# Substitutions in a minibinder against a But2 domain protein

The target is the ubiquitin 3 binding protein But2 C-terminal domain-containing protein from Arthrodermataceae.

Target sequence: MKFTALLVSAAAVVLAAPTPNSNNAEIEARNIRIVSPKDTFLHYINTGETNHDVYSKPLVVKNGKAAEETSAVVTFSFDGSLANRRCRLRFDTSPGDISKGSQQLDVFSVINPPTWPIQKPFSRDQQRGRIYVQVPGPAQWVQSYNGYPEFDCPVNKLIGYEFVGVYDYDIIDWAVGSTGPSIEVL

Starting minibinder: FKINLGSKKSAEEHYEEFQEFMRKQREEFQKKAEEKGVSLEELNAFGNQMAEMHREFKEQMKEFAESQ

The two are predicted to dock like this:
Amino acid sequence: MKFTALLVSAAAVVLAAPTPNSNNAEIEARNIRIVSPKDTFLHYINTGETNHDVYSKPLVVKNGKAAEETSAVVTFSFDGSLANRRCRLRFDTSPGDISKGSQQLDVFSVINPPTWPIQKPFSRDQQRGRIYVQVPGPAQWVQSYNGYPEFDCPVNKLIGYEFVGVYDYDIIDWAVGSTGPSIEVL
Amino acid sequence: FKINLGSKKSAEEHYEEFQEFMRKQREEFQKKAEEKGVSLEELNAFGNQMAEMHREFKEQMKEFAESQ
């Protein structure tokens, strides 16, 4: 019996990560369930400014100039429909996305996930891991903590993650709401 | 998706409209996937199409910024 009772409240089937292998793709893709981001924000690390300008400049910039250093904050909204399910944080890119420099991002959960307009500042919570962002394709987890990328699906909750450039130089940009982070329902 | 450069909408308003359009595209694809299933090839094609639309939107936003 196929499990069909799970309906995604705010999510859509997400984006191709190119696969290098030919296999029985029809079966593997048939029931993929993805929660897409609710919102995405640009965050200036040194001032704390967080805004919605995710359409005119790269999202994650680290270039040695403190005033230009940014991270991205991505939120996901869950109603109660995924109670008792497992979730997996994904990060997928397509051709045309950008990953230069170290190509690595530290992934933090956040406290007070932002909404637009900004009501109160978010704060960095726990580091969940570090990813290497290839283009195209799925990111690789270089380090992970507390069972990530898998976790219990949130229930009736807004959650968020901050993606922060690592080492000396990063320019990482993706098609907001289409590529980049998403959550797969297992 | 095309922004109307003659409108009085802000950059933020154009972005919100584009994101709603993209959300609807994902919902339609999700319904198809749940009803009929999709191959990895179809999933990849949809993702590439969505990424292309985002790239085109970003180019339109550059044009919008220059018109202000």

All structures and binding effects here are computed, and only experiments could confirm them.

## Round 1: N44→R, G47→L, R55→Y

All three positions lie on the binder's second helix. N44 grazes target P18, G47 grazes target L15 and S178, and R55 skims target P95 and G96.

For this variant, the predicted interface is far better, and it becomes the working design. The binder resettles, with L47 against target D92 and its backbone hydrogen-bonded to target S178. Binder Y55 covers target G96 and A175 and hydrogen-bonds to G96 and D97, while R44 finds no consistent partner yet. The larger nonpolar surfaces probably fill space against the target's loops, though no single substitution can take the credit.

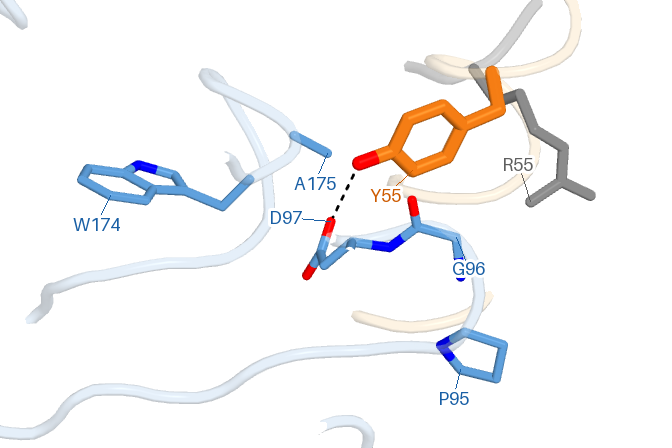
R55→Y beside target G96, D97 and A175, with the old side chain gray, the new one orange and target residues blue. Each close-up shows one of several predicted models, with close polar atoms joined by dashes; a bond that most other predictions lack is treated as absent in the text.

## Round 2: Q30→R, V38→R, K58→R

Q30, on the first helix, hydrogen-bonds to the backbone of target I34. V38, in the connecting loop, rests on target I32, and K58, on the second helix, forms a salt bridge with target D173.

This variant is expected to bind far less tightly than the working design, and is dropped. It cannot be placed reliably on the target, so there are no new contacts to read. Added positive charge near target R30 and R33 is one possible cause.

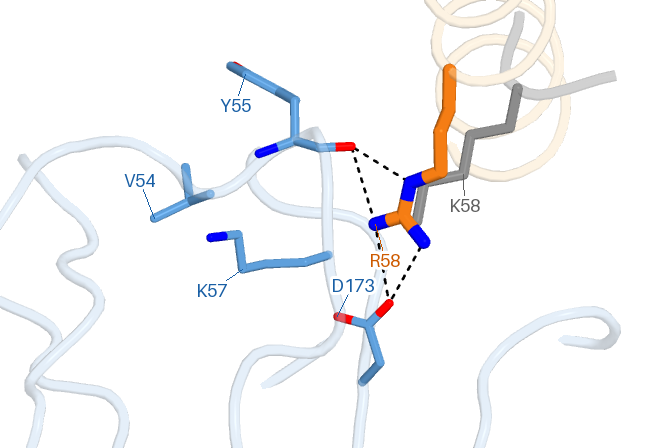
K58→R with target Y55, K57 and D173.

## Round 3: A11→P

A11, at the start of the first helix, only brushes target Y55.

With A11→P, predicted binding gets better, and the proline is kept. It brushes the same tyrosine, so contacts do not explain the gain. Proline suits a helix's first turn and may steady this one.

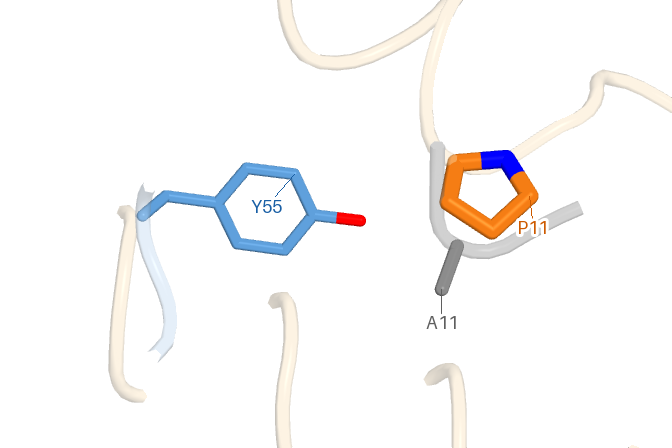
A11→P next to target Y55.

## Round 4: R44→M

In the working design, R44 now forms a salt bridge with target D92 and leans on target G137.

The substitution severely compromises predicted affinity, so arginine stays. Methionine still reaches target D92 but cannot pair with its charge. The binder moves, and its N48 loses a hydrogen bond to target S94. Since this substitution comes alone, it is good evidence that a long, greasy side chain cannot replace the cation.

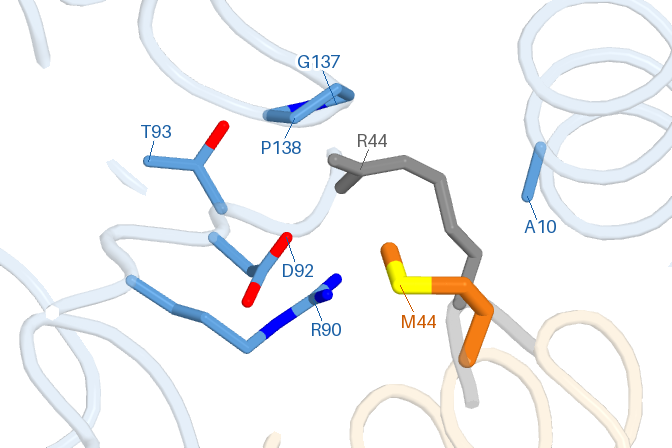
R44→M among target R90, D92 and G137.

## Round 5: M22→F, E41→P, R44→E

M22, on the first helix, lightly touches target G177 and S178. E41, early in the second helix, grazes target A5, and R44 pairs with target D92.

The combination is strongly unfavorable for predicted binding and is discarded. No dependable binding arrangement emerges. Glutamate at 44 would face another acid, which fits the previous round, although the proline or phenylalanine could also contribute.

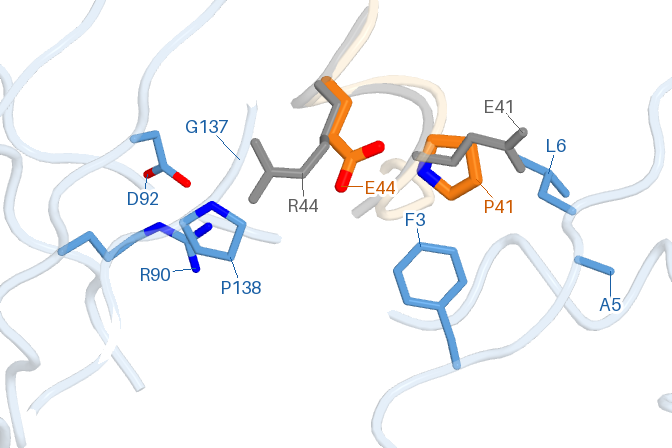
R44→E and E41→P, laid onto the earlier design's pose, near target A5, R90 and D92.

## Round 6: R26→A, E34→K, H54→F

On the first helix, R26 hydrogen-bonds to target S36 and the G177 backbone, and the backbone of E34 bonds to target N31. On the second, H54 lies against target A175 and V176, hydrogen-bonding to the latter's backbone.

For this variant, the modelled interface is worse, and the working design stands. As the binder shifts, A26 loses hold of the target and K34 merely grazes target N31. F54 keeps the packing without the hydrogen bond. Losing the arginine's reach is a plausible cause, but every position gives up something.

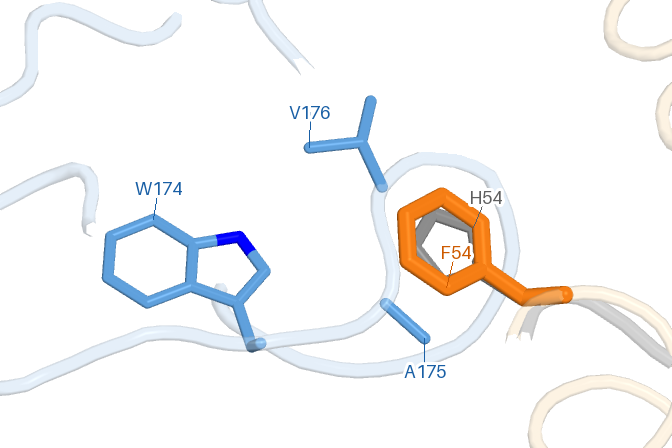
H54→F against target W174, A175 and V176.

## Round 7: V38→A, L40→E, E41→A

These sit where the loop enters the second helix. The V38 backbone hydrogen-bonds to that of target R30, L40 rests on target I32, and E41 grazes target A5.

This variant is predicted to bind more tightly, and all three substitutions carry forward. A38 makes backbone hydrogen bonds with target R30, N31 and I32, and the backbones of E40 and A41 engage target E28. E40 also forms a salt bridge with target R90, despite lying near the acidic D92. Closer backbone pairing and the new ion pair may both help.

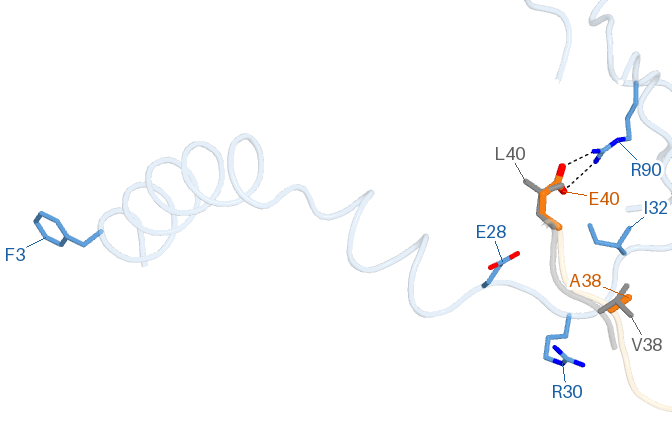
V38→A and L40→E with target E28, R30, I32 and R90.

## Round 8: M22→F, E34→A, E42→G

M22 just reaches target S178. E34 now forms a salt bridge with target R33, and E42, on the second helix, forms one with target R30.

With these substitutions, predicted binding gets worse, and none is kept. F22 gains packing against target G177 and S178, but both salt bridges vanish, and the repositioned binder loses the backbone bond from A38 to target R30. Removing acids from beside the target's arginines probably outweighs the added packing, and glycine may also loosen the helix.

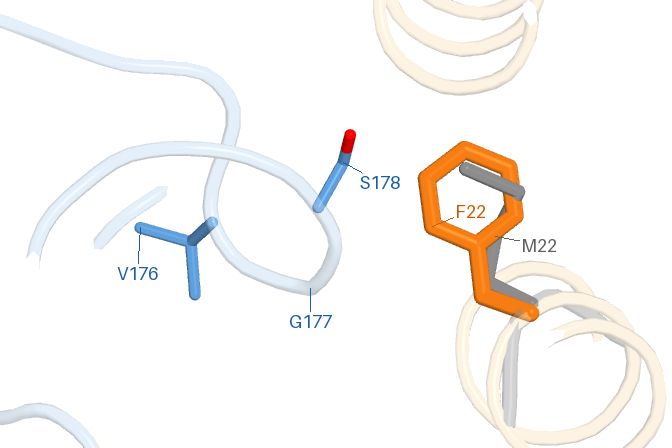
M22→F near target V176, G177 and S178, with the old binder laid onto the new pose.

## Round 9: M22→N, R44→L, F57→K

M22 grazes target S178, while R44 pairs with target D92, hydrogen-bonds to the T93 backbone and touches G137. F57, on the second helix, has no consistent partner.

These substitutions compromise predicted affinity and are set aside. N22 meets target G177, K57 stays unengaged, and L44 lies against target D92 without pairing with it. A shift also brings binder E16 near target D53, acid facing acid. The lost salt bridge is the likeliest cause, given round 4.

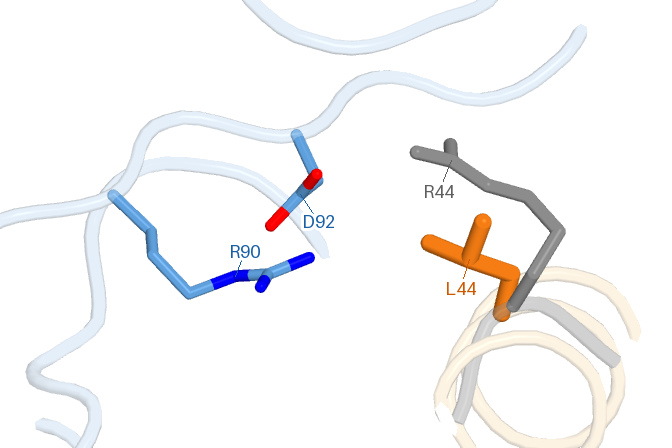
R44→L beside target R90 and D92, with the old binder laid onto the new pose.

## Round 10: R26→L

R26 lies along target S36 and hydrogen-bonds to the backbone of target G177.

R26→L is unfavorable for predicted binding, so arginine remains. The binder shifts, and leucine only skims those residues. Shorter and unable to donate a side-chain hydrogen bond, it seems ill suited to this polar spot, as alanine did in round 6.

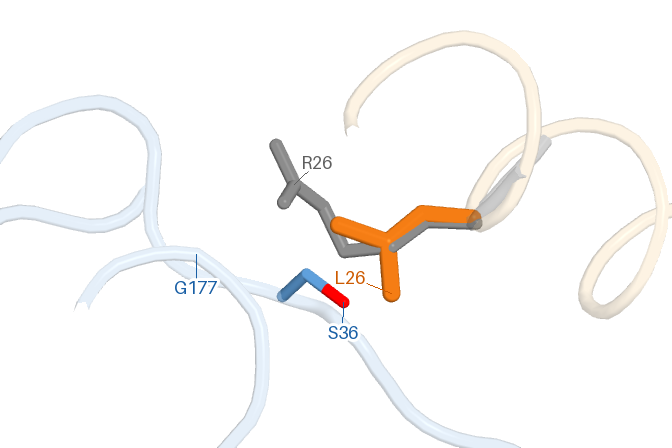
R26→L near target S36 and G177, with the old binder laid onto the new pose.

## Round 11: R23→Q, H54→F

R23, on the first helix, makes no lasting contact with the target. H54 now sits against target Y55 and A175.

For this variant, the predicted interface is better, and it becomes the working design. Q23 stays unengaged, while F54 spans target Y55, A175 and V176. The binder adjusts, bringing its E12 onto target H52 and its M22 onto target G177. Phenylalanine probably suits this nonpolar patch, which suggests its companions were the trouble in round 6, though it is never tested alone.

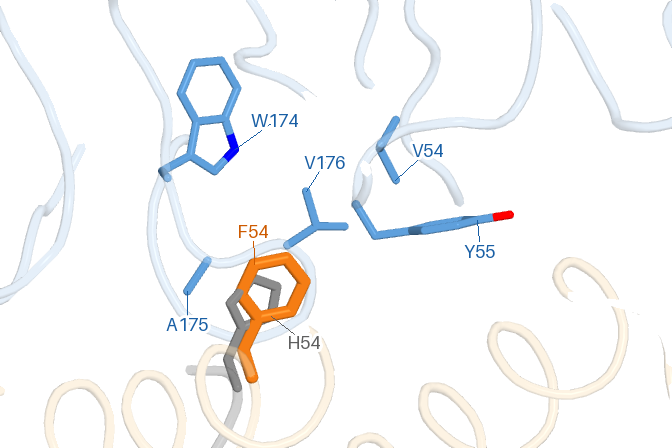
H54→F amid target Y55, A175 and V176.

## Round 12: Q19→R, S39→N, E40→N

Q19, on the first helix, hydrogen-bonds to the backbone of target V176. S39, in the loop, brushes target R30 and I32, and E40 pairs with target R90 while lying near D92.

This variant is expected to bind about as tightly as the working design, which stays in place. The binder shifts, R19 switches to the backbone of target K38 and a salt bridge with D39, and N39 remains peripheral. N40 hydrogen-bonds to target R90 with no repulsion from D92. These exchanges appear to balance.

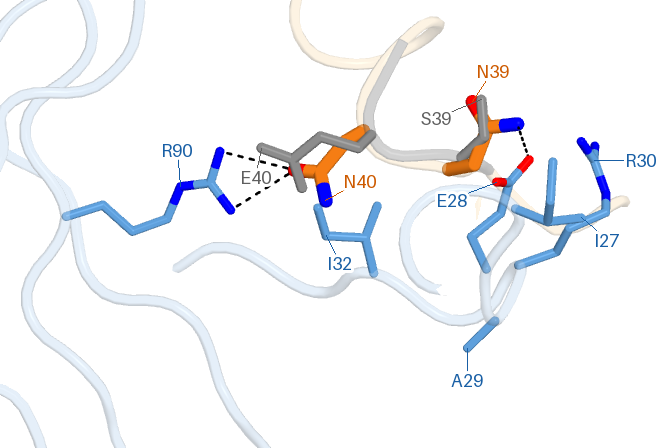
E40→N and S39→N near target R30, I32 and R90.

## Round 13: Y15→K, L43→A, L47→I

Y15, on the first helix, lies across target V54 and Y55. On the second, L43 nestles against target I32 and I34, and L47 contacts target D92 while its backbone bonds to target S178.

Here predicted binding gets much worse, and the variant is dropped. K15 reaches target D53 and Y55 but leaves V54, and A43 scarcely reaches target I32. I47 keeps the backbone bond but turns to target T179. Binder E12 and Q19 also lose their hydrogen bonds as the binder moves. Stripping nonpolar contact from both helices is the likely cost.

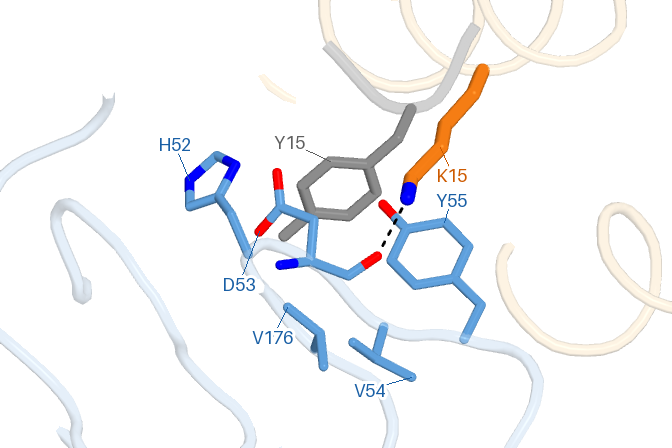
Y15→K with target D53, V54 and Y55.

## Round 14: E40→R

E40 is salt-bridged to target R90, with the like-charged target D92 close by.

The charge reversal compromises predicted affinity, so glutamate stays. R40 finds target E184 but sits close to target R88 and R90, and the displaced binder loses the bond from its Y55 to the target D97 backbone. Together with round 12, this suggests the site accepts an acid or a neutral amide but resists a cation.

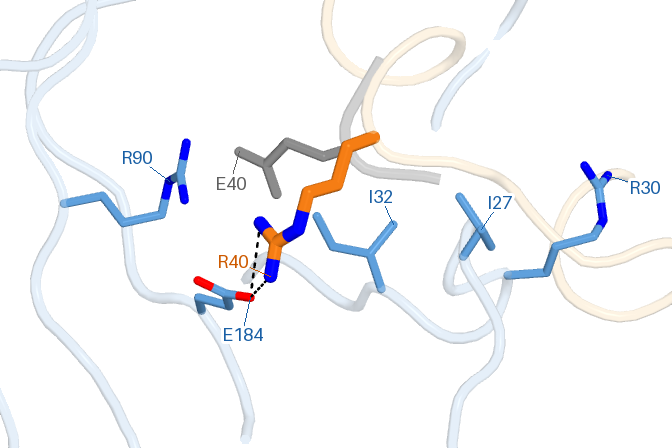
E40→R with target R90 and E184.

## Round 15: R26→H, A33→I, G37→K

R26 contacts target S36 and hydrogen-bonds to the G177 backbone. A33, late in the first helix, brushes target N31 and I32, and G37, in the loop, grazes target N31.

The set is strongly unfavorable for predicted binding and is not kept. Yet H26 preserves the arginine's contacts, I33 presses against target N31 and I32, and K37 meets target A29 and R30. Contacts alone do not explain the loss. The binder does move, and its loop may need glycine's flexibility or have little room for bulk.

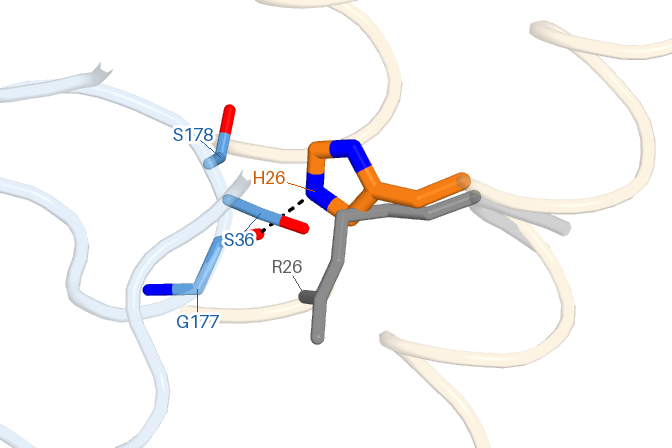
R26→H beside target S36, G177 and S178.

## Round 16: Q30→N

Q30 now makes only glancing contact with target R33 and I34.

For the Q30→N variant, the modelled interface is essentially no different, and glutamine is retained. N30 still brushes target I34, although a shift costs binder Y55 its bond to the target D97 backbone. With so little contact here, either amide seems to serve.

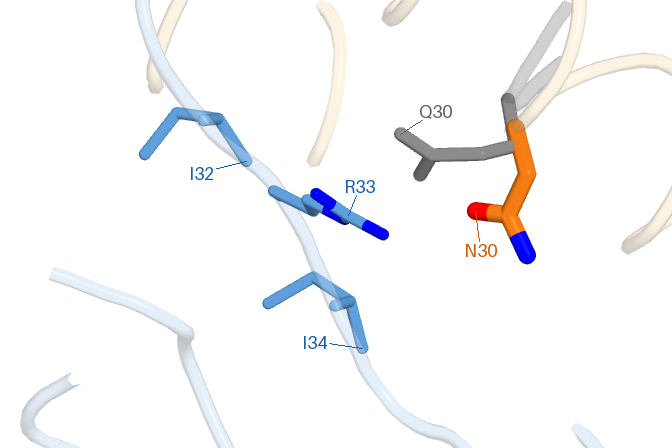
Q30→N near target I32, R33 and I34.

## The final design

The best design comes from round 11 and combines A11→P, R23→Q, V38→A, L40→E, E41→A, N44→R, G47→L, H54→F and R55→Y. Its interface is modelled with confidence, and it is predicted to bind far better than the starting design.

Final sequence: FKINLGSKKSPEEHYEEFQEFMQKQREEFQKKAEEKGASEAELRAFLNQMAEMFYEFKEQMKEFAESQ

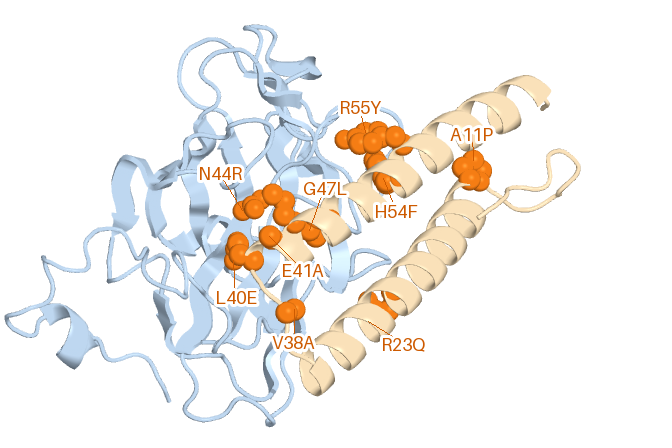
The final complex, with the target pale blue, the binder pale orange and side chains that differ from the start as orange spheres.

## What this target wants from a binder

The predictions favor a nonpolar, aromatic-rich face, with binder Y15, F54, F57 and M61 gathered around target Y55. They also favor leucines at binder 43 and 47, against target I32, I34 and D92, and a tyrosine at 55 that both covers and hydrogen-bonds to the target's G96–D97 loop. Most of this evidence comes from grouped substitutions.

Single substitutions support proline at binder 11 and arginines at 26 and 44. R26 reaches the target G177 backbone, and R44 pairs with target D92 in earlier models, though that bridge is not evident in the final one. Position 40 prefers an acid or amide facing target R90, while binder E12 and K58 complement target H52 and D173.

The predictions argue against nonpolar replacements at 26 or 44 and a cation at 40. More tentatively, they discourage an acid at 44, removing the acids at 34 and 42, trimming the nonpolar face, and adding bulky, positive side chains to the connecting loop.